Scientist: The target is a winged helix-turn-helix domain-containing protein from Oceanospirillaceae: MKGMKHPNTSTAQRERFLTSLESAGGRGISTLEARNLLDILHPSGRIKELREQGYEITTIWSREQTATREHRVARYVLISESDCDAC

The starting nanobody, numbered sequentially along the chain, is: QVQLQESGGGSVQPGGSLTLSCAASGYSEITISMGWFRQAPGKENEGVAAINYDGDRITYADSVKGRFTISRDNAKDTVYLRMNSLKPEDTAIYYCASLGRSLTTGRYGLYWGQGTQVTVSS

Predicted structure:
Amino acid sequence: MKGMKHPNTSTAQRERFLTSLESAGGRGISTLEARNLLDILHPSGRIKELREQGYEITTIWSREQTATREHRVARYVLISESDCDAC
Amino acid sequence: QVQLQESGGGSVQPGGSLTLSCAASGYSEITISMGWFRQAPGKENEGVAAINYDGDRITYADSVKGRFTISRDNAKDTVYLRMNSLKPEDTAIYYCASLGRSLTTGRYGLYWGQGTQVTVSS
Repeated sequence: MKGMKHPNTSTAQRERFLTSLESAGGRGISTLEARNLLDILHPSGRIKELREQGYEITTIWSREQTATREHRVARYVLISESDCDAC
Repeated sequence: QVQLQESGGGSVQPGGSLTLSCAASGYSEITISMGWFRQAPGKENEGVAAINYDGDRITYADSVKGRFTISRDNAKDTVYLRMNSLKPEDTAIYYCASLGRSLTTGRYGLYWGQGTQVTVSS
């Protein structure tokens, strides 16, 4: 079926992002991974929409340290209540 | 449910070449896109190259454009990274990654290999 290839509506992108975040657990998914592998051009917008839908998603920043310019890459982690490593 | 097996890493001199391979297995899922990421000591993970299922959308990091080529063989569920003109800065653990979709539930998952070391040293 040809339709299986890629609906890339914002709804389809959110579904891919959400289920991938669930799969990724504490590792999360970076903006680079979302663009390159999930075909999501604007991951921050999809994350905003998912947060509006009630999902608890934390942003972890990694940064490039150059003298006068910094580059930040966001990594998004879906918060799950089932994780208890410190116990 | 997708398992990824990388191969082809090793040590080379600057200017050398290596080809990495990554075979996907676990047929409960379809591999939609595949790609390569790398992590050098003390640095964050970065994307190197990615390719969609049909091979008509390919992405490269600026630092590797013109030197690296990604390709895939869907009959073997394998992605390749041909790395030419290697530099010491390319030294890293290279990870294969794949977006999979379950044939039974329709859910997506991002899967990672164990990594293969590439060392470029003079």

Colleague: Every structure and binding effect here is computed, not measured.

Scientist: For predicted binding, is the binder's G35V variant an upgrade or a downgrade?

Colleague: A large downgrade. Gly35 in CDR1 only grazes the target's Leu37, and with valine there is no reliable binding arrangement. A branched side chain probably does not fit where glycine has none.

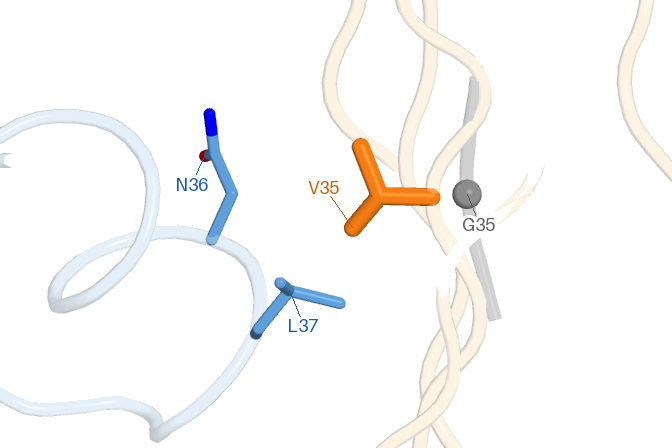
G35V near the target's Asn36 and Leu37, with the old side chain gray, the new one orange and target residues blue. Throughout, dashed lines are the polar contacts of just the one model drawn; the description keeps to bonds found in a majority of the models.

Scientist: Is it correct that I30W is predicted to outperform the baseline, our best design so far?

Colleague: Incorrect; it underperforms. Ile30 in CDR1 rests against the target's Met4, while the tryptophan variant has no dependable placement. The large, rigid ring may be awkward there.

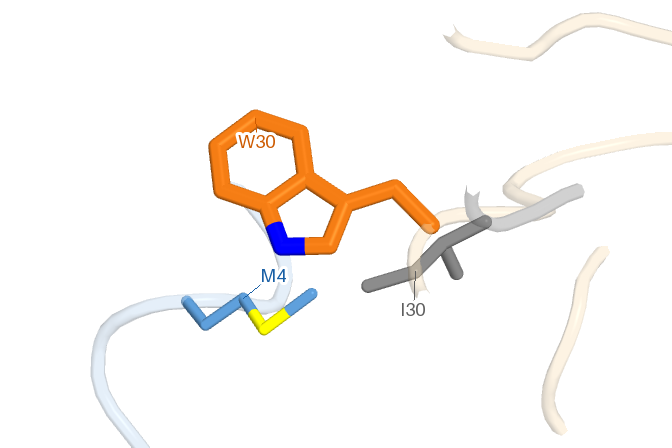
I30W laid onto the earlier design's pose, with the target's Met4.

Scientist: Claim: G109H and the baseline bind about equally. True or false?

Colleague: False; the variant is predicted to bind better and becomes the baseline. Gly109 in CDR3 only brushes the target's helical Ser20 and Ser23. Histidine settles against Ser23, plausibly filling space that glycine leaves empty.

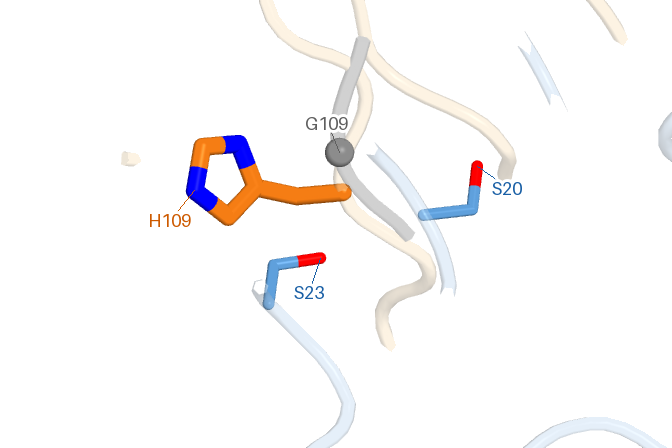
G109H with the target's Ser20 and Ser23.

Scientist: True or false: L110H would cost the binder some of its binding.

Colleague: True, a great deal in the predictions. Leu110 in CDR3 lies against the target's Glu33 and Leu37, and with histidine no convincing complex forms. A polar ring is probably a poor replacement for an aliphatic chain next to Leu37.

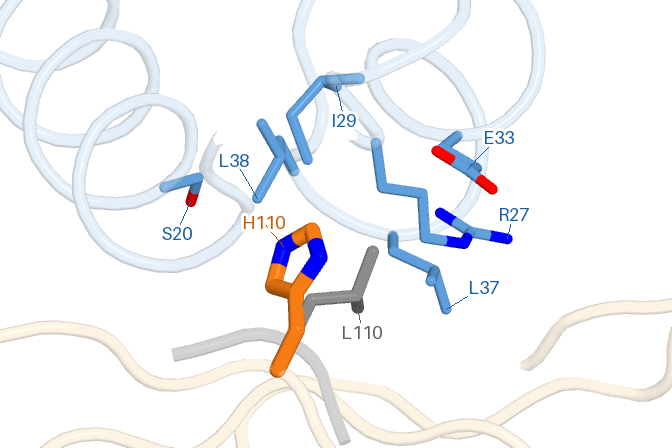
L110H amid the target's Ile29, Glu33, Leu37 and Leu38.

Scientist: Is the L99P variant expected to bind less or more avidly than the baseline?

Colleague: Far less avidly. Leu99 in CDR3 makes a hydrophobic contact with the target's Leu38, whereas the proline variant finds no secure position. Proline has less reach and restricts the backbone, and either could matter.

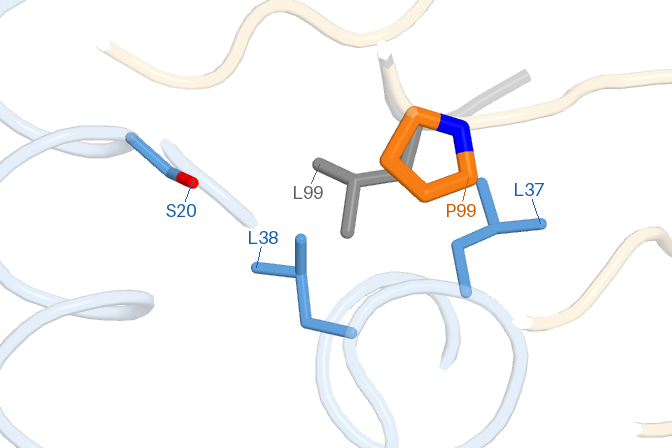
L99P with the target's Ser20, Leu37 and Leu38.

Scientist: Is A50N an upgrade or a downgrade for binding?

Colleague: A predicted downgrade. Ala50 in CDR2 touches the target's Asn36. Asparagine keeps that contact and adds a hydrogen bond to Asn36's backbone, while the binder's Glu44 gains contact with the target's Val73. However, the binder's Ser33 stops nestling against the target's Leu37. The larger side chain may shift the fit, costing more than the new bond repays.

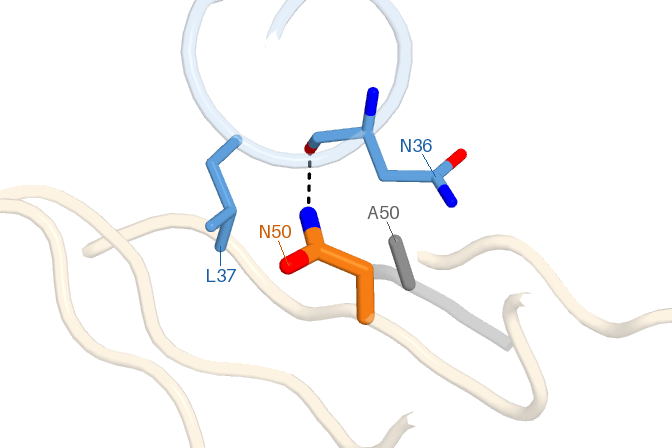
A50N with the target's Asn36 and Leu37.

Scientist: Would it be correct to expect T59V to outperform the baseline?

Colleague: Correct; it is predicted to bind better and is carried forward. This CDR2 substitution swaps a hydroxyl for a methyl. Both side chains only skim the target's Asn36, so the contacts do not explain the gain.

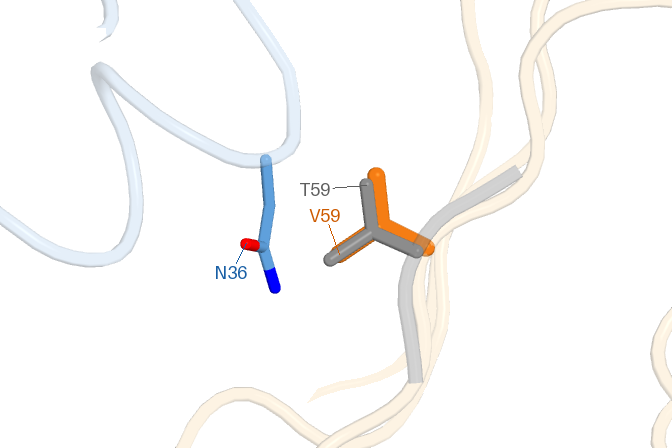
T59V with the target's Asn36.

Scientist: Claim: a variant with both Y53F and H109Y binds about as well as the baseline. True or false?

Colleague: False; computed binding is far worse. In the baseline, Tyr53 in CDR2 has no lasting target contact and His109 leans on the target's Ser23. The double variant has no trustworthy binding mode, and this result alone cannot assign the blame.

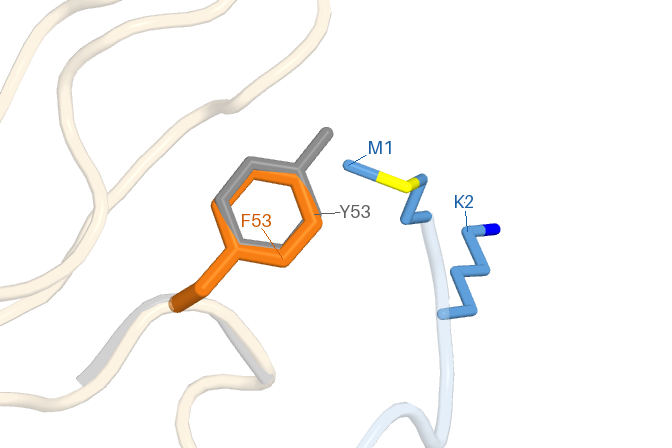
Y53F laid onto the earlier design's pose, with the target's Met1 and Lys2.

Scientist: True or false: H109Y alone would cost binding.

Colleague: True, with a large predicted loss. Histidine's fit against the target's Ser23 gives way to an uncertain complex, perhaps because tyrosine is too long for the space. This substitution could account for the double variant's loss, leaving the effect of Y53F unknown.

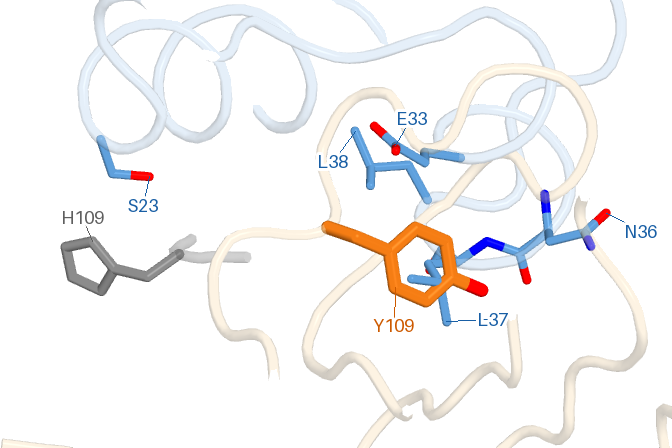
H109Y laid onto the earlier design's pose, with the target's Ser23, Glu33, Asn36, Leu37 and Leu38.

Scientist: With H109T and L110I together, is binding less or more avid?

Colleague: More avid in the predictions, so both enter the baseline. Thr109 keeps histidine's contact with the target's Ser23 and adds a hydrogen bond to it. Ile110 touches the target's Ile29 and Leu37, as leucine does in the previous baseline, and also reaches Leu38. The binder's Leu99 gains contact with Leu37, while its Ser33 loses its snug fit there. Pairing hydroxyl with hydroxyl and aliphatic with aliphatic makes chemical sense, but neither substitution can take the credit alone.

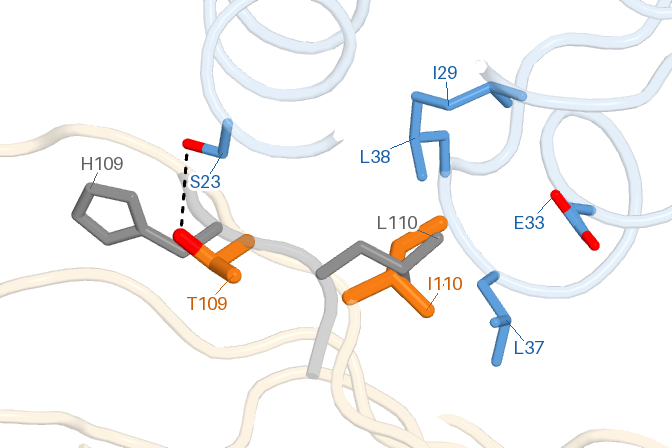
H109T and L110I with the target's Ser23, Ile29, Leu37 and Leu38.

Scientist: Is S33A combined with L99K an upgrade or a downgrade?

Colleague: A large predicted downgrade. Ser33 in CDR1 hydrogen-bonds to the backbone of the target's Leu37, and Leu99 sits against the target's Leu37 and Leu38. The variant has no credible placement. Alanine removes a hydroxyl and lysine brings charge to a hydrophobic patch, so either or both may be responsible.

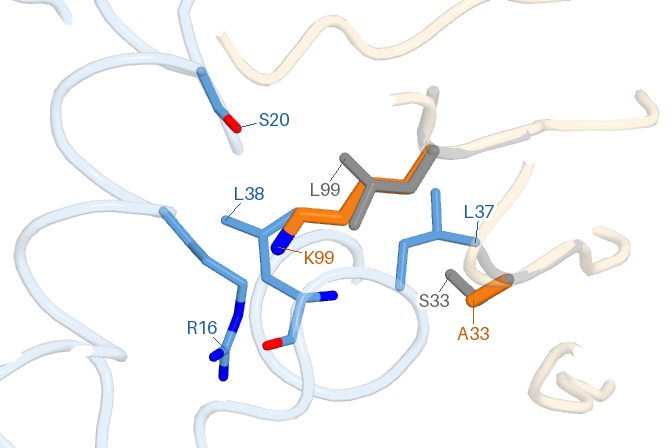
S33A and L99K laid onto the earlier design's pose, with the target's Arg16, Ser20, Leu37 and Leu38.

Scientist: Is it correct that Y53R outperforms the baseline?

Colleague: Incorrect; predicted binding is on par, and the baseline keeps tyrosine. Neither side chain holds a consistent target contact, which may be why such different chemistry is tolerated. The binder's Ser33 regains its close fit against the target's Leu37, without evident benefit.

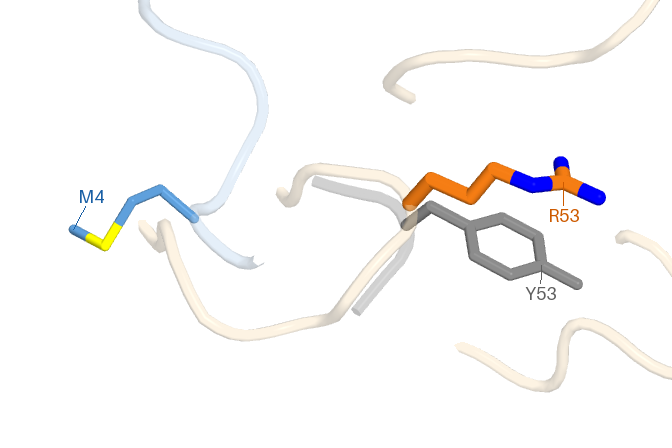
Y53R with the target's Met4.

Scientist: Claim: Y108D and the baseline bind about equally. True or false?

Colleague: False; the variant is predicted to bind worse. Tyr108 in CDR3 lies against the target's Arg16 and makes backbone hydrogen bonds to its Thr19 and Ser23. Aspartate keeps those bonds but loses the Arg16 contact and forms no salt bridge. That suggests a broad ring suits this arginine better than a short acidic group.

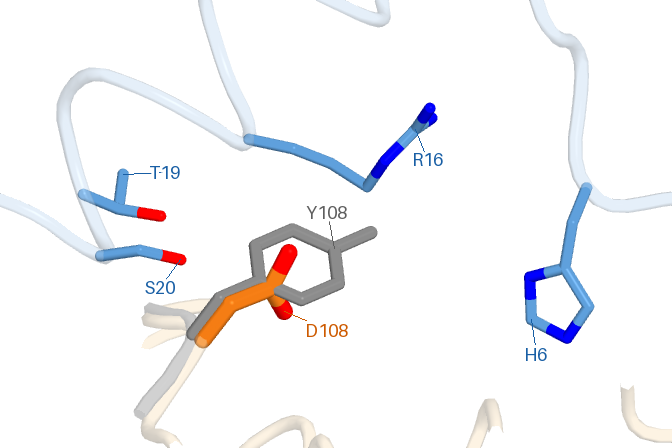
Y108D with the target's His6, Arg16, Thr19 and Ser20.

Scientist: True or false: S33W would give up some binding.

Colleague: True, and the modelled loss is large. Tryptophan removes the hydroxyl at a position that hydrogen-bonds to the backbone of the target's Leu37, and no reliable complex emerges. The lost bond, the added bulk or both could be the cause.

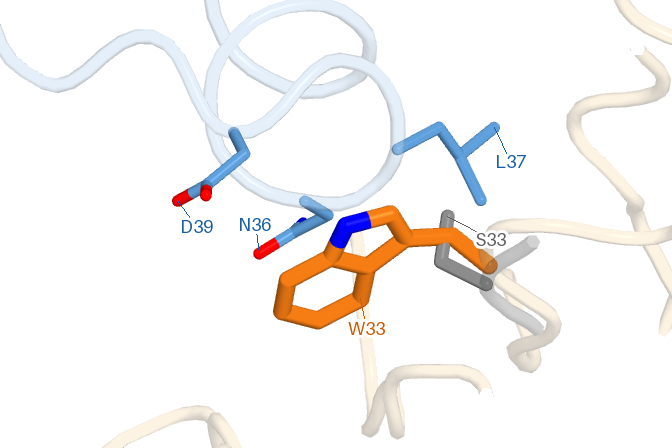
S33W with the target's Asn36, Leu37 and Asp39.

Scientist: Does the Y108P variant bind less or more avidly than the baseline?

Colleague: Far less avidly, by prediction, with no well-defined placement. Proline removes the ring that meets the target's Arg16. It also lacks a backbone NH and constrains the loop, which may disrupt the bonds to the target's Thr19 and Ser23 that aspartate preserves.

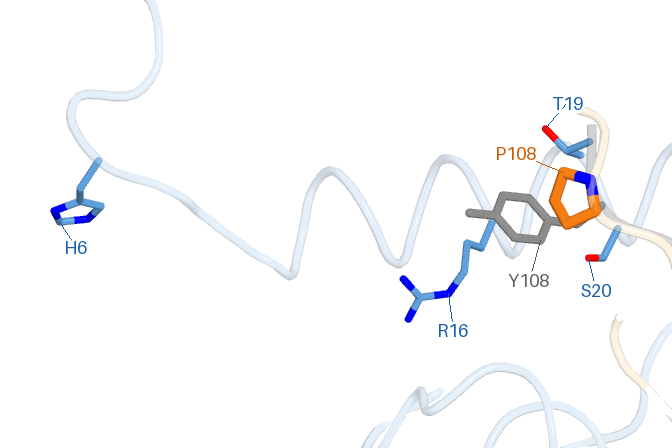
Y108P with the target's His6, Arg16, Thr19 and Ser20.

Scientist: Is R57F an upgrade or a downgrade?

Colleague: A predicted downgrade. Arg57 in CDR2 forms a salt bridge with the target's Asp39 and hydrogen-bonds to the backbone of its Arg35 and Asn36. Phenylalanine still touches Asp39 but can make none of those polar interactions. The binder's Val59 gains contact with Asn36, apparently too little to compensate.

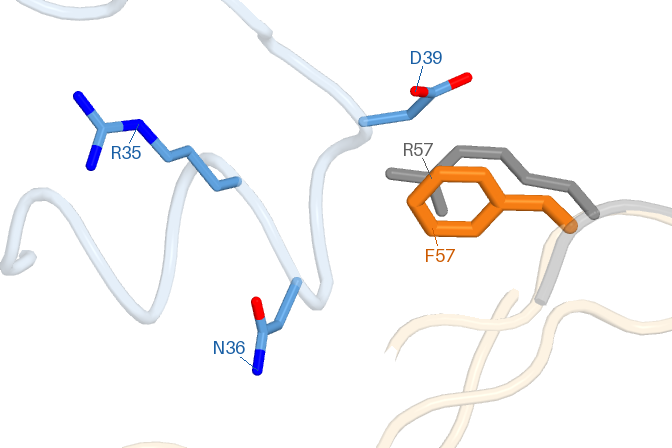
R57F with the target's Arg35, Asn36 and Asp39.

Scientist: Which design comes out best overall?

Colleague: The one carrying T59V, G109T and L110I relative to the start. It is predicted to bind far better than the starting design, with a confidently modelled interface.

Its sequence is: QVQLQESGGGSVQPGGSLTLSCAASGYSEITISMGWFRQAPGKENEGVAAINYDGDRIVYADSVKGRFTISRDNAKDTVYLRMNSLKPEDTAIYYCASLGRSLTTGRYTIYWGQGTQVTVSS

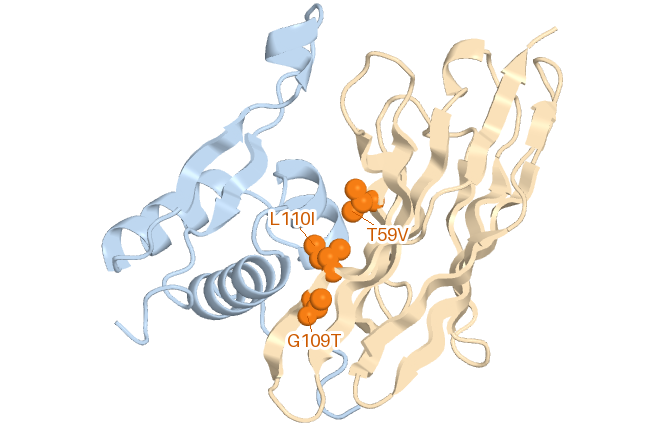
The whole final complex, with the target pale blue, the binder pale orange and side chains that differ from the start as orange spheres.

Scientist: What does this target want from a binder?

Colleague: The predictions favor aliphatic side chains over the target's Ile29, Leu37 and Leu38, supplied by the binder's Leu99 and Ile110. Around that patch they favor specific partners: the binder's Ser33 for the Leu37 backbone, Arg57 for Asp39, Tyr108 for Arg16, and a modest polar residue such as Thr109 for Ser23. Valine is preferred to threonine at binder position 59, for reasons unclear.

The binder's Phe37, Glu44, Arg107 and Trp112 also contribute modelled contacts, including a salt bridge from Arg107 to the target's Glu22, though no variant tests them.

On the binder, the predictions favor keeping Gly35 and Ala50 small. They argue against tryptophan at 30 or 33, tyrosine at 109, histidine at 110, proline at 99 or 108, and giving up the ring at 108 or the arginine at 57.